Client: The target is a Lacal_2735 family protein from Flavobacteriaceae, possibly one domain of it: MSRLNQLKRYRKHLEERYNKLVERANDYKYVDEGKSDRSAFKAMKVLEKLNRIKYLDQEISNAIS

The starting design is an 88-residue minibinder: SNNLPLLTKEELQIHLEYLKARFIKALEKFIKESGKDASKYINDTKKAKSFSDLMNTILNAMKEFPEVFEDGEDVLDSILEVVKRAPQ

Folding the sequences together gives this model.
Amino acid sequence: MSRLNQLKRYRKHLEERYNKLVERANDYKYVDEGKSDRSAFKAMKVLEKLNRIKYLDQEISNAIS
Amino acid sequence: SNNLPLLTKEELQIHLEYLKARFIKALEKFIKESGKDASKYINDTKKAKSFSDLMNTILNAMKEFPEVFEDGEDVLDSILEVVKRAPQ
Repeated sequence: MSRLNQLKRYRKHLEERYNKLVERANDYKYVDEGKSDRSAFKAMKVLEKLNRIKYLDQEISNAIS
Repeated sequence: SNNLPLLTKEELQIHLEYLKARFIKALEKFIKESGKDASKYINDTKKAKSFSDLMNTILNAMKEFPEVFEDGEDVLDSILEVVKRAPQ
């Protein structure tokens, strides 16, 4: 599998995890504030990873083989 | 930083074995804590001979066992940093 396809799989994984963490934070907002806050914090960390990947995506695309 | 040199093939191999060991340790912890059988991914990690093999194994493991995502992501992020310093 190409490095570009692997990077796309990883980005999709992170996007799906971000969406699930935001949904979990919202679902627990008035049920379990601790779990809600932890989920929101983890979502922010995933967003940071997504931002870093956009720079790597350019470099890997330029080095395709 | 801007001053980091490219890695030699020997240095890349050392990083590969280190990152394989990190992921095996994460899988062993997951198996102990969850009781779920992730032993095939330990075997696949041991067999991995490239960063591409290791990335595939991590991605497959996280798809089957989402609970390893933090350790899997940490190792995968480290792979991406190492390959930036590869000659090709």

Where do they meet?

Consultant: Binder helices 3 and 4 lie against a helical target surface. There the target's Tyr10, Leu7, Leu14 and Leu56 offer hydrophobic packing, Gln6 and His13 offer hydrogen bonds, and Arg9, Arg17, Lys42 and Lys49 supply positive charge. All structures and binding outcomes here are computed, not measured.

Client: What does E73Q+K84R do?

Consultant: Both sit on binder helix 4. Glu73 lies against the target's Tyr10, His13, Leu14 and Arg17, hydrogen-bonds to His13, and forms salt bridges with Arg17 and Lys49. Lys84 touches target Leu56. Predicted binding is far weaker than for the start, and no reliable pose emerges. Losing the negative charge is a likely cause, though neither mutation is tested alone.

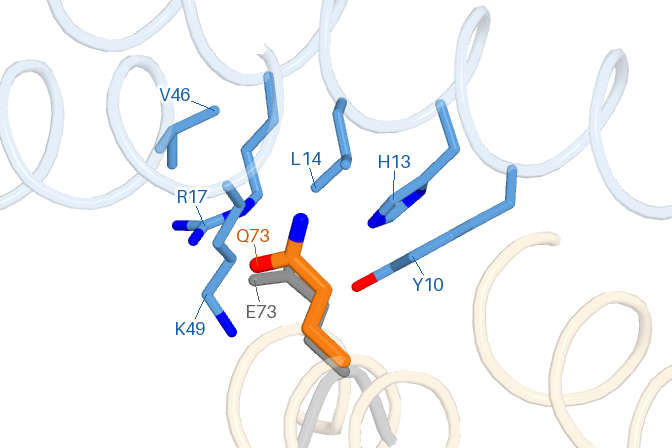
E73Q laid onto the earlier pose near target Tyr10, His13, Arg17 and Lys49, with the old side chain gray, the new one orange and target residues blue. Throughout, dashed lines are the polar contacts of just the one model drawn; the discussion ignores those that don't recur across predictions.

Client: And F69L+E73Q?

Consultant: This pairs the same Glu73 mutation with one at Phe69, which rests on target Arg17 from helix 4. The variant comes out far behind in the prediction, with no dependable placement. Suspicion falls on the shared E73Q, but F69L may contribute.

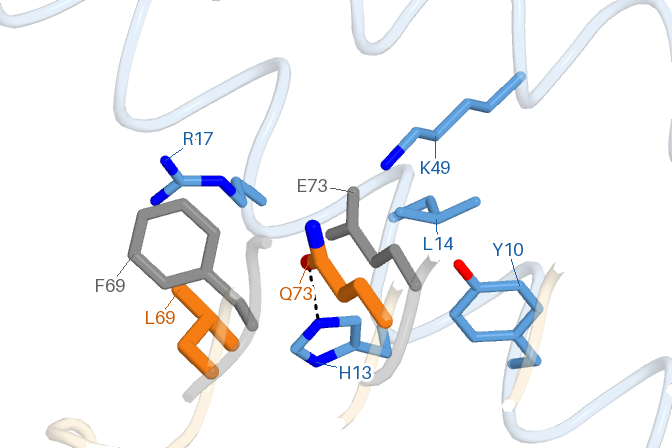
F69L+E73Q near target Tyr10, His13, Leu14, Arg17 and Lys49.

Client: What about L80M?

Consultant: Leu80, on helix 4, nestles against the target's Leu7, Tyr10 and Leu56. Predicted affinity decreases sharply, and the docking becomes uncertain. Methionine is also hydrophobic, so this patch probably prefers leucine's branched shape to a longer, more flexible chain.

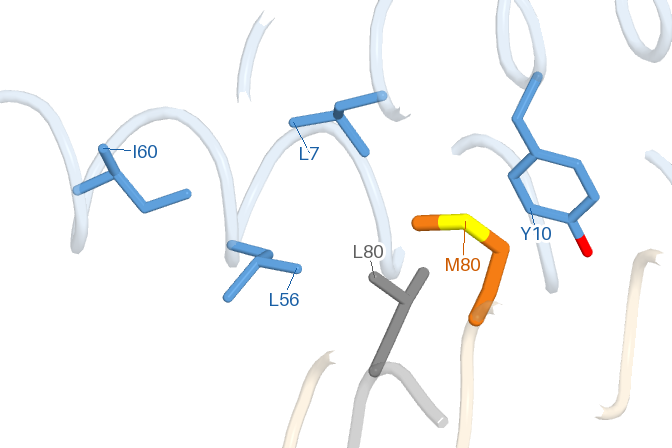
L80M among target Leu7, Tyr10, Leu56 and Ile60.

Client: How does N56W fare?

Consultant: Asn56, on helix 3, hydrogen-bonds to target Gln6. The variant is far inferior by the score and lacks a trustworthy pose. Tryptophan may be hard to accommodate in place of that small polar contact.

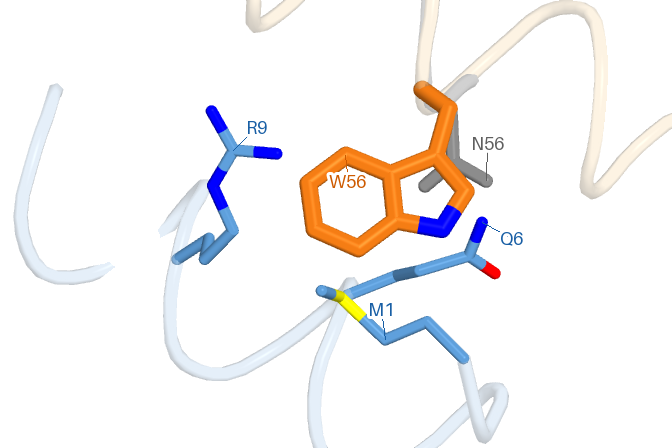
N56W laid onto the earlier pose beside target Met1, Gln6 and Arg9.

Client: What happens with A86E?

Consultant: Ala86 sits in a binder loop with no lasting target contact. Predicted affinity increases, and this becomes the running best. Glu86 has no steady partner in this model either, so contacts don't explain the gain. General attraction to the positively charged site is one possibility.

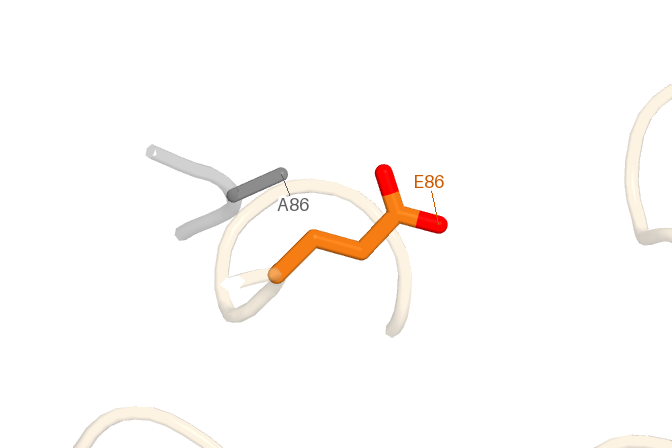
A86E, with no target residue close enough to draw.

Client: With Glu86 kept, what does L76R do?

Consultant: Leu76, on helix 4, leans against target Tyr10. Predicted binding is much weaker, with no convincing arrangement of the complex. Arginine presumably spoils hydrophobic packing while bringing positive charge to an already positive surface.

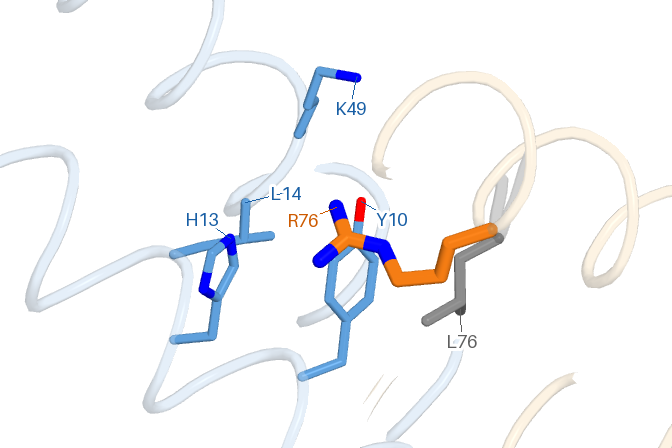
L76R laid onto the earlier pose near target Tyr10, His13, Leu14 and Lys49.

Client: And L76F?

Consultant: It replaces the same leucine beside target Tyr10. This variant comes out ahead in the prediction, so the running best is now A86E+L76F. Phe76 still touches Tyr10, and its flat aromatic ring may fit the tyrosine more snugly.

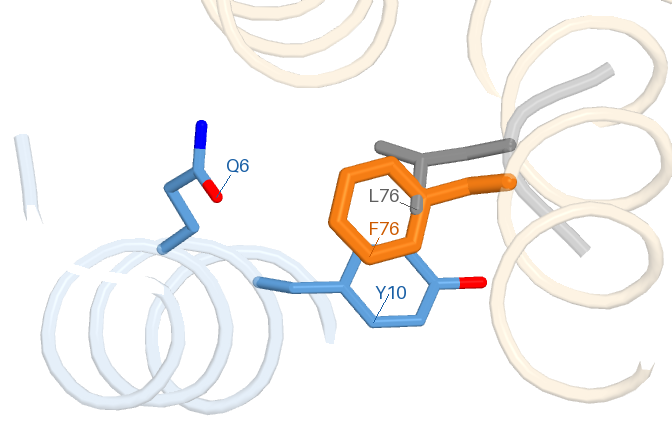
L76F beside target Gln6 and Tyr10.

Client: What about D77G?

Consultant: In the running best, Asp77 on helix 4 hydrogen-bonds to target Tyr10 and forms salt bridges with target Lys49 and Arg52. Predicted affinity decreases greatly. Gly77 only grazes Tyr10, and the binder shifts, losing the bond from its Asn56 to target Gln6 and the packing of its Glu73 against target His13. The missing carboxylate probably matters, and glycine may also loosen the helix.

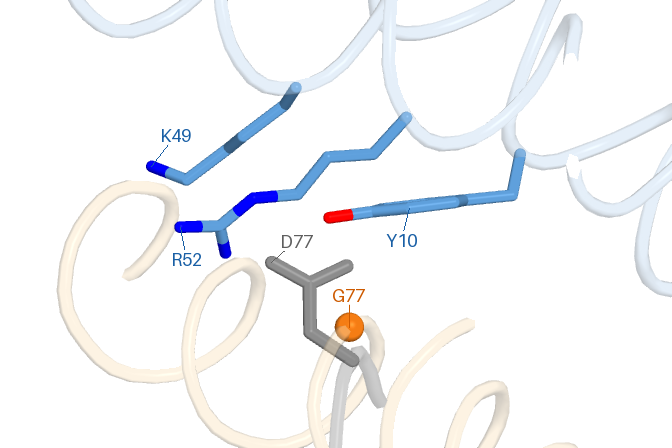
D77G near target Tyr10, Lys49 and Arg52.

Client: How does L59N compare?

Consultant: Leu59, on helix 3, lies against the target's Gln6, Arg9 and Tyr10. The variant is about level by the score, so leucine stays. Asn59 touches Arg9 and hydrogen-bonds to the side chain and backbone of Gln6. Binder Asn56 gains packing with Gln6 and a bond to Arg9, while binder Ser52 loses its bonds to Gln6. The gains and losses plausibly cancel.

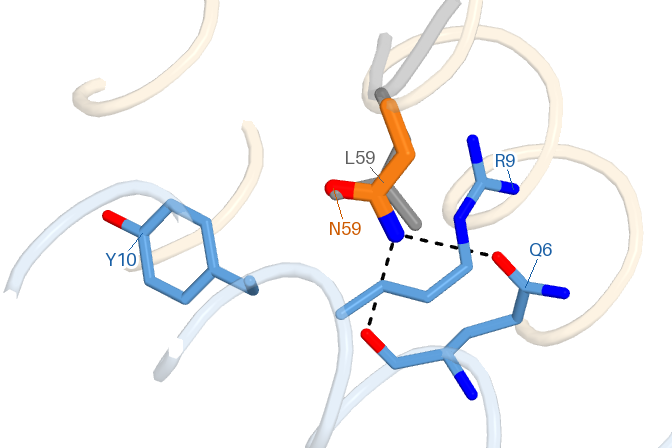
L59N beside target Gln6, Arg9 and Tyr10.

Client: What does D77K do?

Consultant: It reverses the charge of the aspartate that engages target Tyr10, Lys49 and Arg52. The variant falls far behind in the prediction and cannot be placed reliably. Repulsion is likely, and together with D77G this suggests that the position needs its acid.

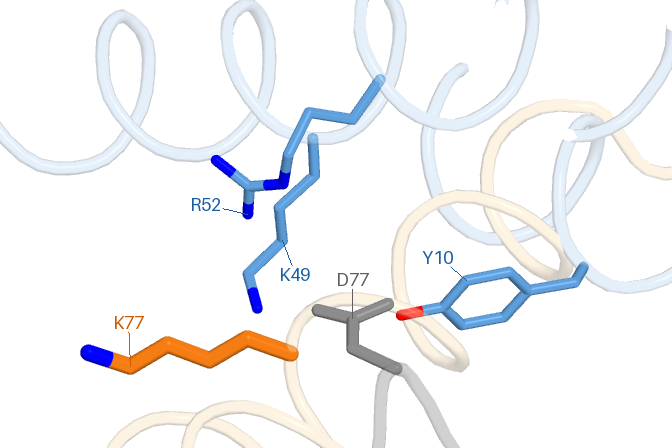
D77K laid onto the earlier pose near target Tyr10, Lys49 and Arg52.

Client: And N56F+E81V?

Consultant: Binder Asn56 bonds to target Gln6, while Glu81 on helix 4 has no regular target partner. Predicted binding is far weaker, and the pose is unresolved. Losing the hydrogen bond, removing a negative charge or putting valine in a helix could each contribute.

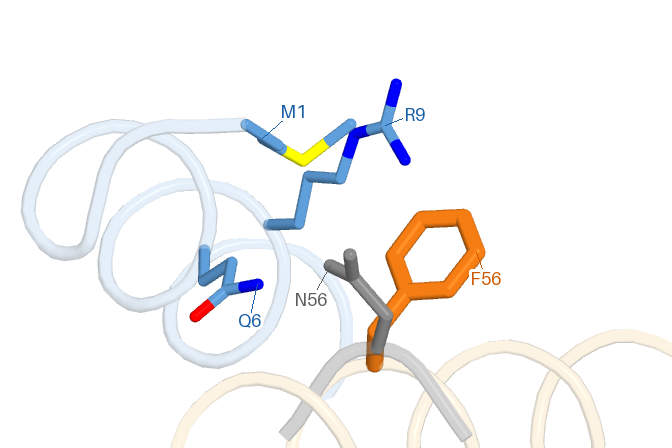
N56F beside target Met1, Gln6 and Arg9.

Client: What about D74Q+E86D?

Consultant: Asp74, on helix 4, forms a salt bridge with target Lys49, and in the current running best Glu86 forms one with target Arg3. By the score, the variant is far inferior. Neither new residue holds a target contact, and binder Asp77 loses its bridge to target Arg52. Glutamine lacks the charge and aspartate may lack the reach, but their effects can't be separated.

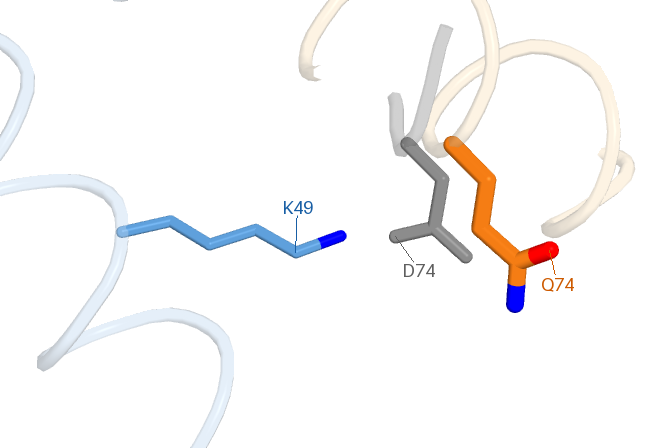
D74Q beside target Lys49.

Client: How does Q88N fare?

Consultant: Gln88 ends the binder's terminal loop and makes no persistent target contact. Predicted affinity is essentially unchanged, and glutamine stays. Asn88 finds no partner either, which probably explains the indifference.

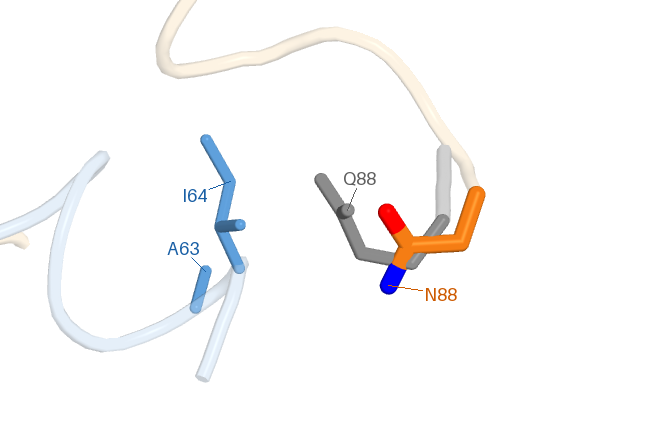
Q88N with target Ala63 and Ile64.

Client: What happens with E86V?

Consultant: This replaces the loop glutamate that pairs with target Arg3. Predicted affinity decreases steeply. Val86 has no stable contact, and binder Glu70 also loses a salt bridge to target Arg17. With alanine and valine both behind glutamate, negative charge appears valuable here.

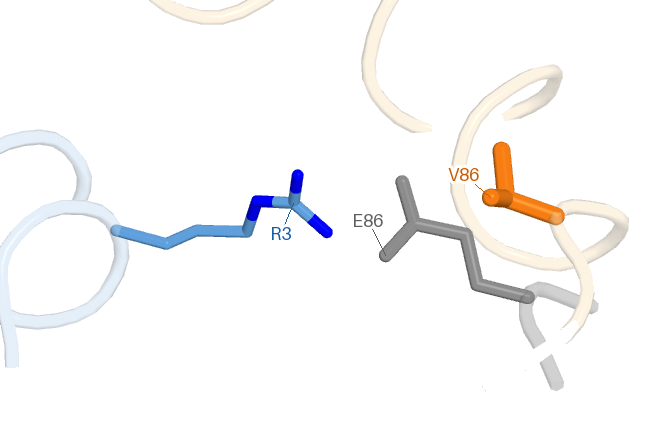
E86V near target Arg3.

Client: And F76W?

Consultant: Binder Phe76 rests against target Tyr10. Predicted binding is weaker with tryptophan, so phenylalanine stays. Trp76 reaches target Gln6 and Leu7 as well as Tyr10, but binder Glu73 loses its bridge to target Lys49. The larger ring may disturb the surrounding fit despite touching more of the target.

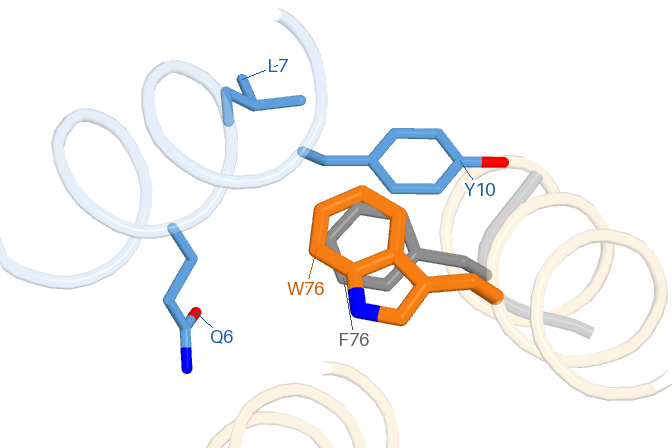
F76W against target Gln6, Leu7 and Tyr10.

Client: What does L19F+F69S do?

Consultant: Leu19, on binder helix 1, has no sustained target contact, and Phe69 lies against target Arg17. The variant is superior by the score and becomes the running best. Phe19 still doesn't engage the target, Ser69 still touches Arg17, and binder Glu73 loses its bridge to target Lys49. These contacts don't explain the gain, and neither mutation can take sole credit. That bridge also goes with F76W, so its loss alone seems not to decide the outcome.

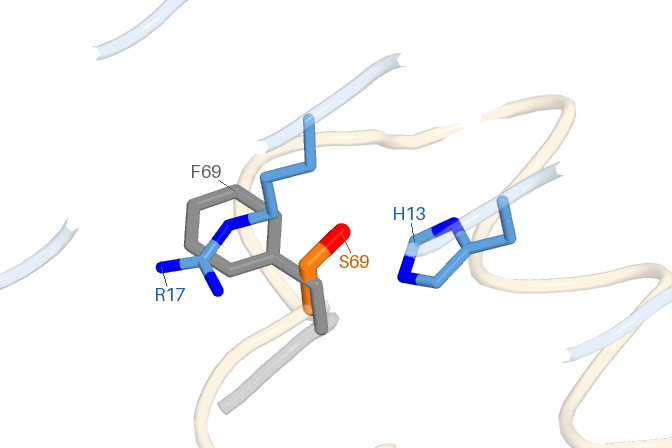
F69S beside target His13 and Arg17.

Client: How does S52N+N56Y compare?

Consultant: Ser52 and Asn56, on helix 3, both hydrogen-bond to target Gln6. The variant comes out roughly even in the prediction and isn't carried forward. Asn52 bonds to target Arg3 instead, and Tyr56 lies against target Met1 and Gln6. The new contacts may offset the lost ones, so an aromatic residue at 56 is tolerable in at least this combination.

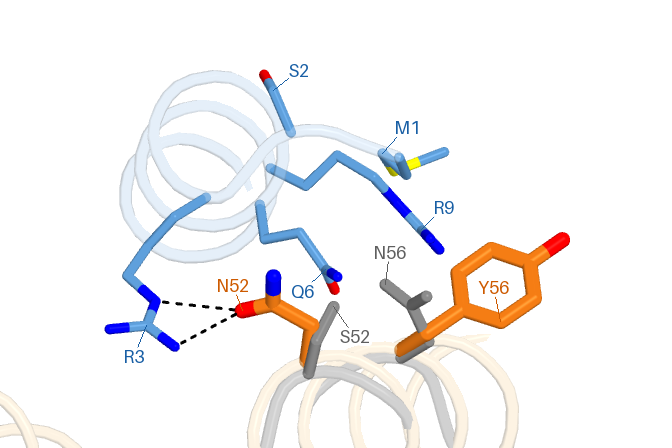
S52N+N56Y near target Met1, Arg3, Gln6 and Arg9.

Client: Which design is best overall?

Consultant: The one carrying L19F+F69S+L76F+A86E. Its predicted binding is far stronger than the start's, and its interface is modelled with confidence: SNNLPLLTKEELQIHLEYFKARFIKALEKFIKESGKDASKYINDTKKAKSFSDLMNTILNAMKEFPEVSEDGEDVFDSILEVVKREPQ

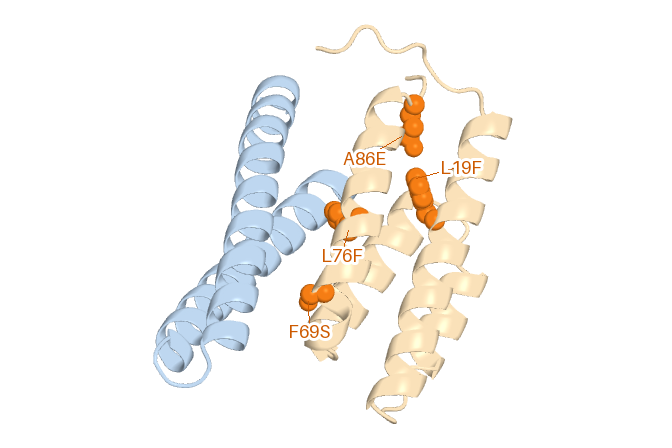
The whole final complex, with the target pale blue, the binder pale orange and side chains that differ from the start as orange spheres.

Client: What does this target want from a binder?

Consultant: The predictions favor well-fitted hydrophobic packing around target Tyr10, bordered by acids. For the packing, they prefer binder Leu80 to methionine, and Phe76 to leucine, tryptophan and especially arginine.

Among the binder's acids, single mutations support Asp77, facing target Tyr10 and Lys49, and Glu86, facing target Arg3. Glu73, facing target Arg17, and Asp74, facing Lys49, also look important, though only from paired mutations. Glu70 pairs with target Arg17 and Lys42 but is never varied.

On helix 3, the predictions favor keeping contact with target Gln6 and Arg9 through binder Ser52, Asn56, Leu59 and Asn60, with some room to trade packing and hydrogen bonds. Position 69 need not be aromatic, at least alongside Phe19. The changes to avoid are neutralizing or reversing the interface acids, adding positive charge beside target Tyr10, and placing tryptophan at binder position 56 or 76.